# Recognition of a Helical Face on TusA by a Nanobody

The target was TusA from Actinomycetes, a small protein of the sulfur-relay family; the chain used may be one domain of it.

Target sequence: MSAPGPGVALELDCRGRMCPLPVIDLARALPDLEVGQVVAVVADDVAARVDVPAWCRMRRQEYVGEDAAPDGVPRYLVRRTS

The binder was a nanobody, a single antibody domain that recognizes its target mainly through three loops, CDR1, CDR2 and CDR3.

Starting design: QVQLVESGGGSVQAGGSLRLSCAASGNISSTEYYGWFRQAPGKEREGVAALIPLIGMAYYADSVKGRFTVSLDNAKNTVYLQMNSLKPEDTALYYCAARDEYIGGDLLREEDYAYWGQGTQVTVSA

Folding the sequences together gives this model.
């Protein structure tokens, strides 16, 4: 896992991983964060755009939003709230 | 080694409901995927629904979305398929399946499932 830039405590590189794998990676990583910290999920499978926010709603975590990695691949930002 | 035993099949009129059960035993893991498949007479077996216990998410074939719901009772190691608004075209032998590793992509590919039950018959009459 790499250092992710300002405001993000952890970045998960899920390029080339089809859903549900990015969501599984997120679920496994989130407990390692402190409450209030943000994890970025970098995923090129478009299903992640739907699945990550849906998982956040189901698990009552904050979906912060979407930005992009330098190569243009979407980053899905999730804040641990509990 | 995982054993899967389906039950709950039967005959019902169109518009009715049935709940199928799949009891899992043996060397089961919280990380396994569960799937439901079905095979109508003279047709290829097709995926119906999948459940990923770790993340609590379920996935459905387009033909059953909004009518079928998959769920898991962890205490009983039992997967359910609630089938509502049944149609004659839902008539099939229904199989429970499981796999022991996370593989991305289409969760309804039967080739990716390692463990299978014997099937339970569902017959929907007009």
């Amino acid at each position: 896992m790499s250092a992710p830039g300002p405001g993000v405590a952890l970045e998960l590189d899920c390029r080339g991983r089809m859903c549900p794998l990015p969501v599984i990676d997120l679920a496994r990583a989130l407990p390692d964060l402190e409450v209030g910290q943000v994890v970025a999920v970098v995923a090129d499978d478009v299903a992640a755009r739907v699945d990550v926010p849906a998982w956040c709603r189901m698990r009552r975590q904050e979906y912060v939003g979407e930005d992009a990695a330098p190569d243009g691949v979407p980053r899905y930002l999730v804040r641990r709230t509990s | 080694q995982v054993q899967l035993v389906e039950s709950g099949g039967g005959s019902v009129q169109a518009g009715g409901s049935l709940r199928l059960s799949c009891a899992a035993s043996g060397n089961i893991s919280s990380t396994e995927y569960y799937g439901w498949f079905r095979q109508a007479p003279g047709k290829e077996r097709e995926g119906v629904a999948a459940l990923i216990p770790l993340i609590g998410m379920a996935y459905y074939a387009d033909s059953v979305k909004g009518r079928f719901t998959v769920s898991l009772d962890n205490a009983k190691n039992t997967v359910y398929l609630q089938m509502n608004s049944l149609k004659p075209e839902d008539t099939a032998l229904y199989y429970c399946a499981a796999r022991d590793e996370y593989i991305g992509g289409d969760l309804l590919r039967e080739e990716d499932y390692a463990y299978w039950g014997q099937g339970t018959q569902v017959t929907v009459s007009a």

Residues are numbered sequentially along each chain shown. The structures are models, and every change in binding described here was predicted, not measured.

The starting design sat on a largely nonpolar face of the target. One helix offered L21, V23, I24, A27 and R28; another offered D51, A54, W55, M58 and R59; a loop supplied M18, C19 and P20. The binder's CDR2 covered much of this face. Its I52 lay against P20, L54 against I24 and the carbon chain of R28, I55 against V23, I24 and the target's W55, and M57 against D51, W55 and M58. The backbones of L54 and I55 also hydrogen-bonded to R59. From CDR3, Y102 rested on I24 and R28, L107 touched P20, and G105 paired backbone to backbone with C19.

## 1. I55->W

The first mutant carried a single substitution in CDR2, I55->W. It was predicted to destabilize the complex severely, and the starting design remained the current lead. I55 had been in contact with V23, I24 and the target's W55, with a backbone hydrogen bond to R59. The model gave no reliable placement for the mutant, so its new contacts cannot be read. Tryptophan is also hydrophobic but much larger, and its bulk may have been too much for the space isoleucine had filled.

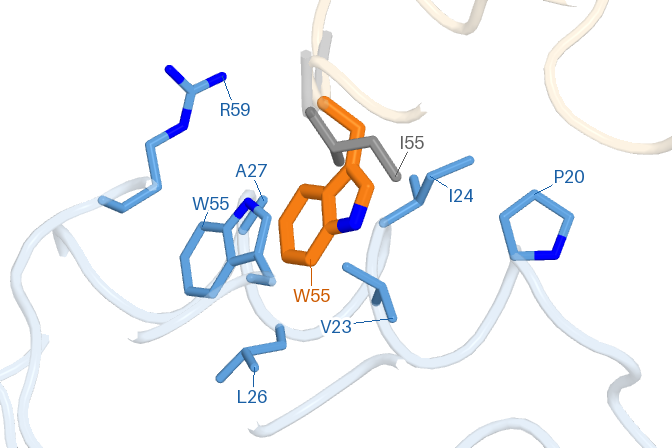
Binder substitution I55->W, with the old side chain in gray, the new one in orange and target residues including V23, I24, W55 and R59 in blue; the mutant is laid onto the earlier pose. Here and below, any dashes link polar atoms that lie close in one sampled model; the text follows the consensus of the predictions, so the two can differ.

## 2. L54->I and G105->K

This mutant paired L54->I in CDR2 with G105->K in CDR3. Together they were predicted to destabilize the complex by a large margin, and neither was kept. L54 had covered I24 and R28, while G105 had held C19 through its backbone. No trustworthy pose emerged to show what replaced those contacts. Lysine put a long, charged side chain where glycine had none, a plausible source of trouble, but the pair does not reveal which substitution did the harm.

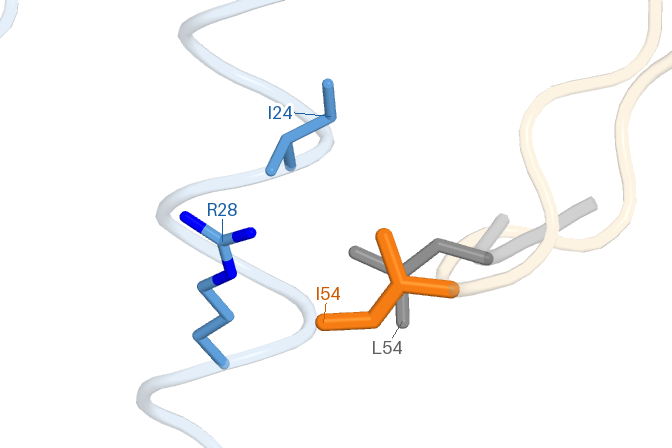
Binder substitution L54->I beside target residues I24 and R28.

## 3. I28->T and I52->V

The next mutant combined I28->T in CDR1 with I52->V in CDR2. The pair was predicted to stabilize the complex, and both substitutions were carried into the current lead. Residue 28 had no steady contact with the target before or after. At position 52, the contact moved from P20 to I24. Valine is smaller than isoleucine but still hydrophobic, so it could plausibly suit this nonpolar surface. Because the two changes arrived together, the gain cannot be assigned to either.

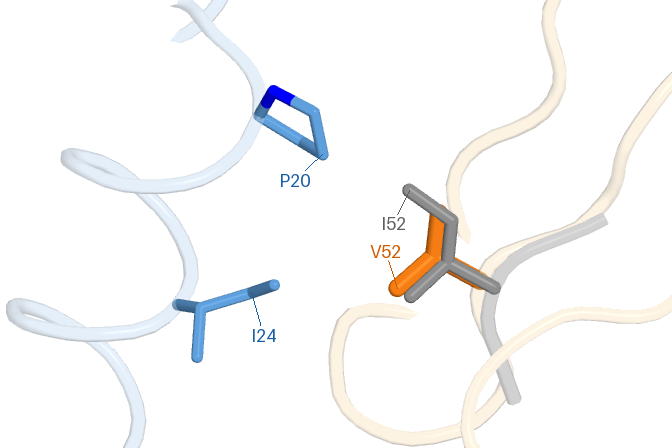
Binder substitution I52->V beside target residues P20 and I24.

## 4. G104->E

A single CDR3 substitution, G104->E, was predicted to destabilize the complex, so G104 stayed. The glycine had only grazed M18, C19, P20 and L21. The glutamate settled against L21, but the neighboring G105 lost its backbone hydrogen bond with C19. A charged side chain against a leucine is a poor match in polarity, and the lost hydrogen bond may have added to the cost.

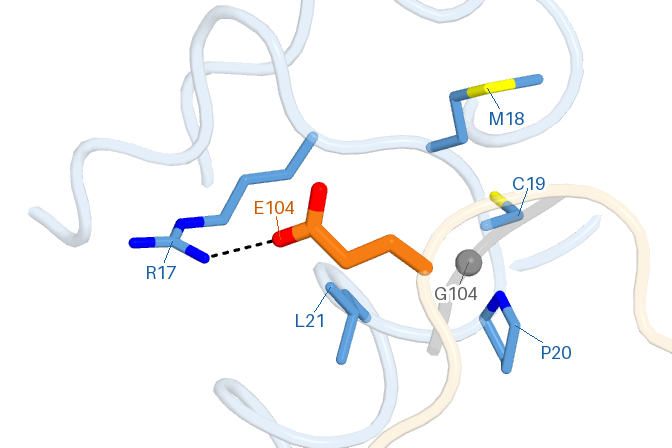
Binder substitution G104->E near target residues R17, M18, C19, P20 and L21.

## 5. G104->E and L108->F

Here G104->E returned alongside L108->F, also in CDR3. The complex was predicted to be about as stable as the current lead, which was left as it was. E104 now formed a salt bridge with R17 as well as touching L21, and the binder's L54 gained contact with A27. The G105 hydrogen bond to C19 was again missing. Residue 108 had no steady target contact in either form. The new attraction between opposite charges may have offset the lost hydrogen bond, though the part played by F108 is unclear.

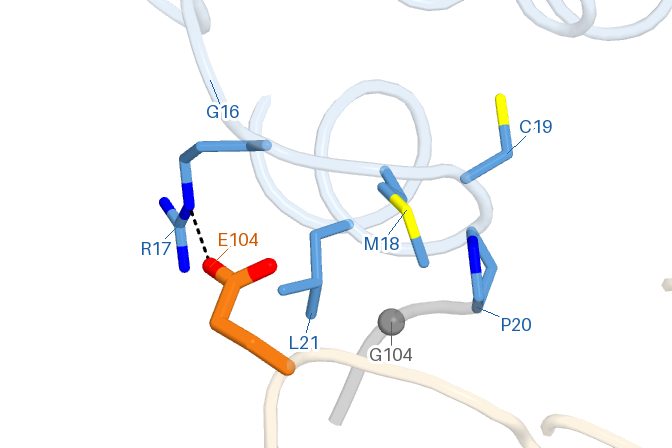
Binder substitution G104->E, with target residues R17, C19, P20 and L21 among those drawn.

## 6. Y33->D and L54->Q

This mutant joined Y33->D in CDR1 to L54->Q in CDR2. It was predicted to destabilize the complex strongly, and both positions kept their earlier residues. Y33 had rested on P20, and L54 on I24 and R28. The prediction yielded no dependable pose, so the new contacts are unknown. Both changes replaced a large nonpolar or aromatic surface with a more polar side chain, which probably suited this greasy region badly. Their separate costs cannot be told apart.

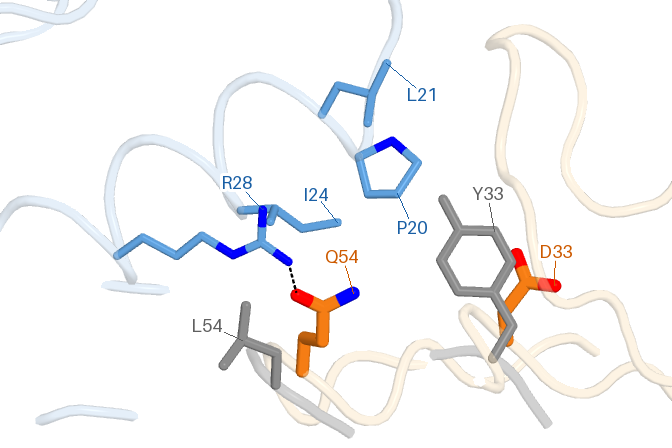
Binder substitutions Y33->D and L54->Q near target residues P20, L21, I24 and R28.

## 7. I55->K

Position 55 changed again, this time through I55->K alone. The mutant was predicted to destabilize the complex greatly, and I55 was retained. In the current lead, that isoleucine touched V23, I24 and the target's W55, and its backbone hydrogen-bonded to both W55 and R59. The model could not place the mutant with confidence. Lysine's positive charge would be a likely misfit among these nonpolar neighbors, with the target's own positive R59 close by.

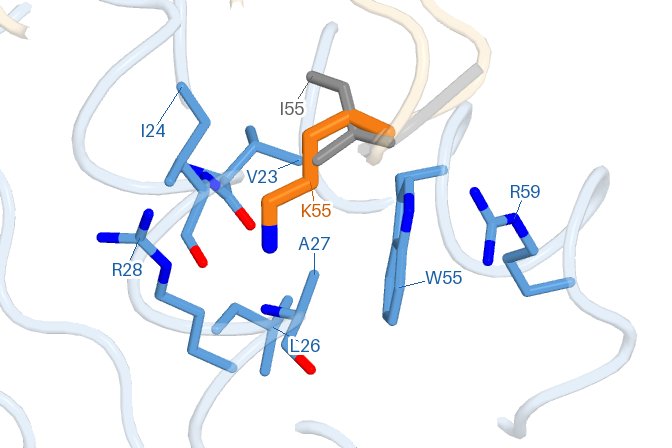
Binder substitution I55->K near target residues V23, I24, W55 and R59, with the mutant laid onto the earlier pose.

## 8. R99->V

The single substitution R99->V, in CDR3, was predicted to leave the stability of the complex essentially unchanged. It was not carried forward at this point. Neither arginine nor valine made a steady contact with the target. That absence fits the neutral result, even though the exchange removed a positive charge from the binder.

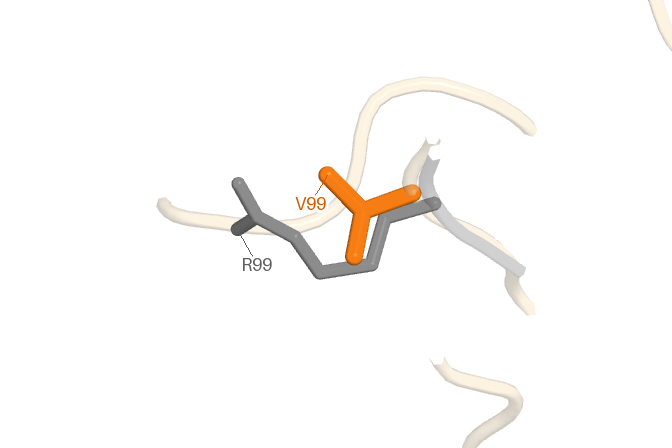
Binder substitution R99->V, with no target residue close enough to be drawn.

## 9. Y113->W

Another lone CDR3 substitution, Y113->W, was predicted to stabilize the complex, and W113 joined the current lead. The residue had no steady target contact before or after, and no other contact changed. Any benefit would therefore have to be indirect, perhaps through the binder's own packing, since tryptophan is the larger aromatic. The contacts themselves do not explain the gain.

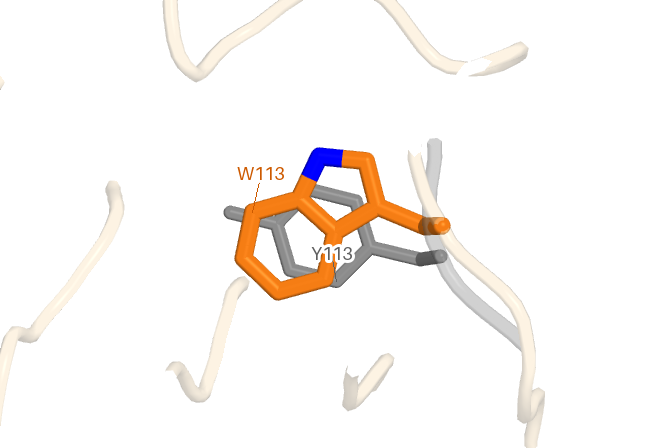
Binder substitution Y113->W, with no target residue close enough to be drawn.

## 10. I55->V and I103->F

This mutant combined I55->V in CDR2 with I103->F in CDR3. It was predicted to destabilize the complex, and neither substitution was kept. V55 still touched V23, I24 and the target's W55, but its backbone kept only the hydrogen bond to R59, losing the one to W55. F103, like I103, only grazed P20 and L21. Elsewhere, L54 lost its contact with R28, while Y33 gained P20 and M57 gained V23. Valine's smaller side chain may have filled the site less well, but the paired change leaves this unproven.

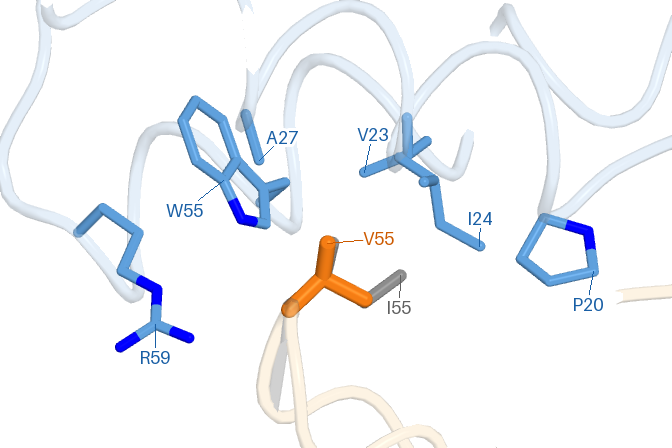
Binder substitution I55->V, with target residues V23, I24, W55 and R59 among those drawn.

## 11. Y102->D

In CDR3, Y102->D by itself was predicted to destabilize the complex, and Y102 was retained. The tyrosine had rested on I24 and R28. The aspartate formed a salt bridge with R28 and touched L21 instead of I24. The binder's E32 also formed a salt bridge with R28, and Y33 gained contact with P20. Losing the broad aromatic surface may have cost more than the new charge pairing returned.

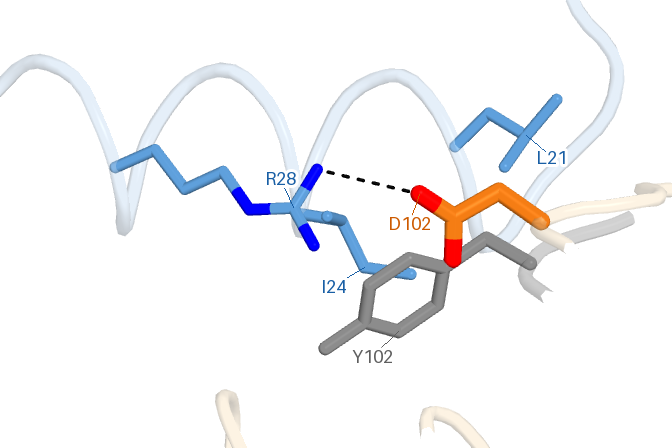
Binder substitution Y102->D near target residues L21, I24 and R28.

## 12. Y102->D and G104->E

Two acidic substitutions, Y102->D and G104->E, then appeared together in CDR3. The mutant was predicted to destabilize the complex, and the current lead kept Y102 and G104. D102 paired with R28 and E104 with R17, and both touched L21. E32 also reached R28, and L54 gained A27, but G105 lost its hydrogen bond with C19. Even several favorable charge pairs were evidently not enough to make up for what had been lost.

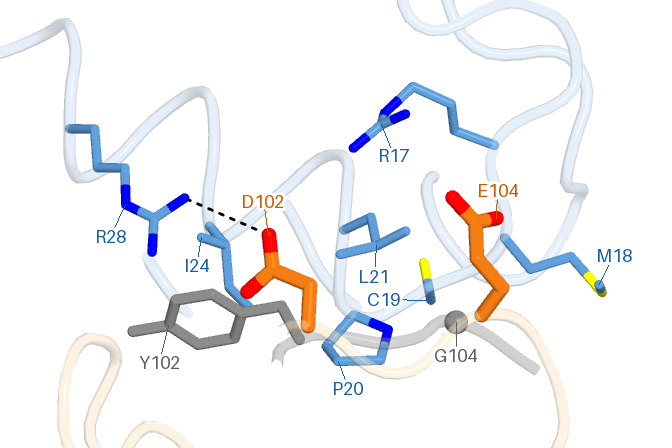
Binder substitutions Y102->D and G104->E, with target residues R17, L21, I24 and R28 among those drawn.

## 13. G104->E

The substitution G104->E was next made alone in the lead containing W113. It was again predicted to destabilize the complex, and glycine stayed. E104 formed a salt bridge with R17, E32 formed one with R28, L54 gained A27 and Y102 gained L21. The backbone link between G105 and C19 was lost once more. That loss may have contributed, although the same loss had accompanied a neutral result when F108 was present.

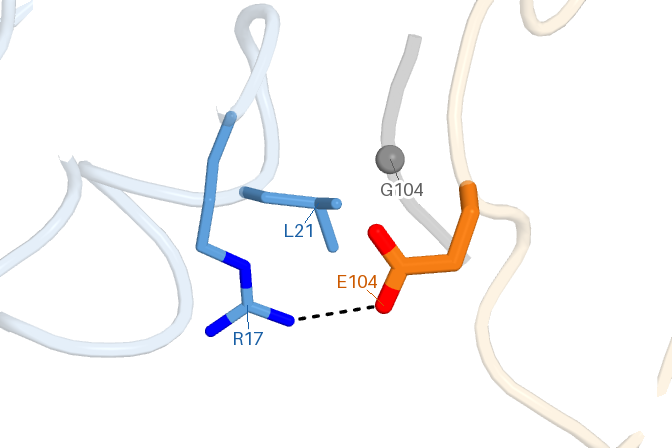
Binder substitution G104->E near target residues R17 and L21, with the old binder laid onto the new pose.

## 14. R99->V and Y102->D

This mutant brought together R99->V and Y102->D, both in CDR3. The pair was predicted to stabilize the complex, and both substitutions entered the current lead. D102 kept contact with I24 while forming a salt bridge with R28, which E32 also engaged. Y59 lost a hydrogen bond to D51, and residue 99 still had no steady target contact. With Y102->D alone, the aspartate had touched L21 rather than I24. The opposite charges of D102 and R28 plausibly helped, but only the combination with V99 was favorable; the contacts do not show why.

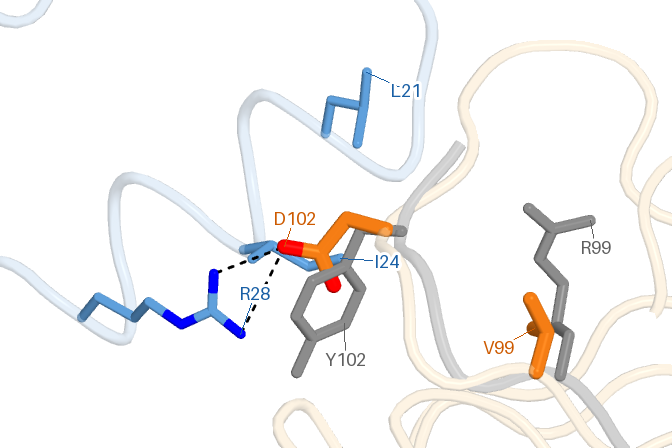
Binder substitutions R99->V and Y102->D near target residues L21, I24 and R28.

## 15. D102->L and L107->Y

Two further CDR3 substitutions, D102->L and L107->Y, were predicted to destabilize the complex drastically, so D102 and L107 remained. L102 lost the salt bridge with R28 and the contact with I24, only brushing L21. Y107 still rested on P20, but the G105 hydrogen bond to C19 disappeared. New contacts from E32 to I24, and from Y33 and V52 to P20, did not rescue the mutant. Leucine cannot replace aspartate's charge, a likely part of the loss, though the effect of Y107 was not isolated.

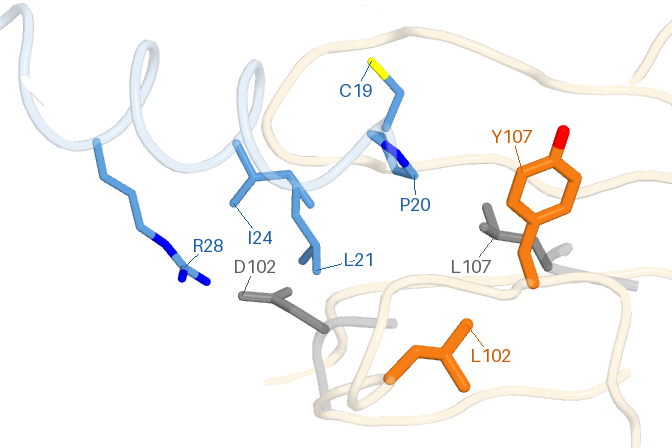
Binder substitutions D102->L and L107->Y near target residues C19, P20, L21, I24 and R28.

## 16. Y33->H and G105->R

Here Y33->H in CDR1 accompanied G105->R in CDR3. The two were predicted to destabilize the complex heavily, and neither was retained. Y33 had rested on I24, which H33 merely grazed. R105 lost the backbone hydrogen bond with C19 and only brushed M18, while V52 gained P20. Histidine offers a smaller, more polar ring than tyrosine, and arginine adds bulk and charge to a glycine site. Either could have hurt, and the shares remain unknown.

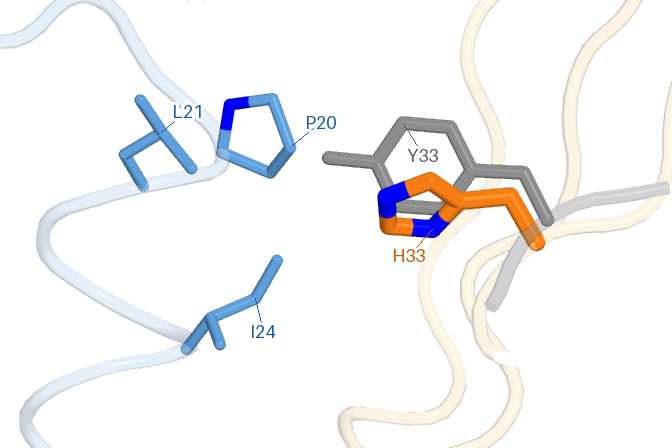
Binder substitution Y33->H near target residues P20, L21 and I24.

## 17. T31->I and L107->I

This mutant combined T31->I in CDR1 with L107->I in CDR3. It was predicted to destabilize the complex, and the current lead was unchanged. Residue 31 had no steady target contact in either form, and I107 still rested on P20. V52 gained P20, L54 gained A27, and Y59 regained a hydrogen bond to D51. Against these, D102 lost I24 and G105 lost its bond with C19. Leucine and isoleucine are alike in size and polarity, so the difference may lie in those distant losses.

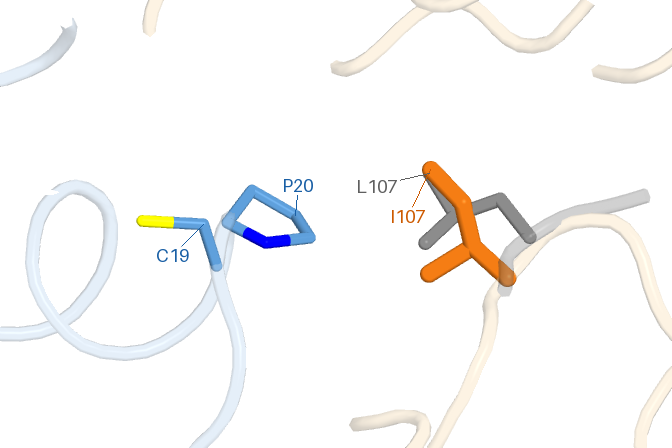
Binder substitution L107->I near target residues C19 and P20.

## The final design

The best design overall was the mutant from trial 14, carrying I28->T, I52->V, R99->V, Y102->D and Y113->W. It was predicted to stabilize the complex by a large margin relative to the start.

Final design: QVQLVESGGGSVQAGGSLRLSCAASGNTSSTEYYGWFRQAPGKEREGVAALVPLIGMAYYADSVKGRFTVSLDNAKNTVYLQMNSLKPEDTALYYCAAVDEDIGGDLLREEDWAYWGQGTQVTVSA

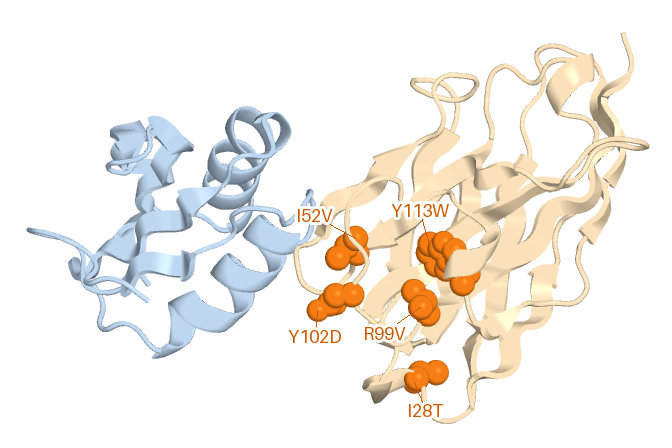
The whole final complex, with the target in pale blue, the binder in pale orange and the side chains that differ from the start as orange spheres.

## What this target wants from a binder

The predictions favor a nonpolar CDR2 against the helical face. Position 55 is the clearest case: isoleucine suited V23, I24 and W55, whereas tryptophan and lysine were each strongly unfavorable alone, and valine was unfavorable in a pair. Leucine at 54 is worth keeping, though its replacements were only seen beside other changes. Valine at 52 is compatible with the best design. M57 was never varied, but its contacts with D51, W55 and M58 support leaving it alone.

At position 33, the large aromatic tyrosine is the safer choice; aspartate and histidine both appeared in strongly unfavorable pairs. At 102, an acid can engage R28, but the predictions favored it only alongside V99.

Glycine is preferred at 104, where glutamate was unfavorable alone despite reaching R17 in one case, and neutral at best beside F108. Glycine also looks wise at 105, where the lysine and arginine mutants fared very badly, though never in isolation. Leucine at 107 keeps contact with P20, and neither paired replacement improved on it. Finally, W113 shows that a residue without steady target contact can still matter to the prediction.

The broad lesson is to match the nonpolar face with well-fitted hydrophobic side chains, place acids where they can meet R28 without giving up neighboring contacts, and avoid bulk or positive charge at the tight positions. A new salt bridge alone is not evidence of a better binder.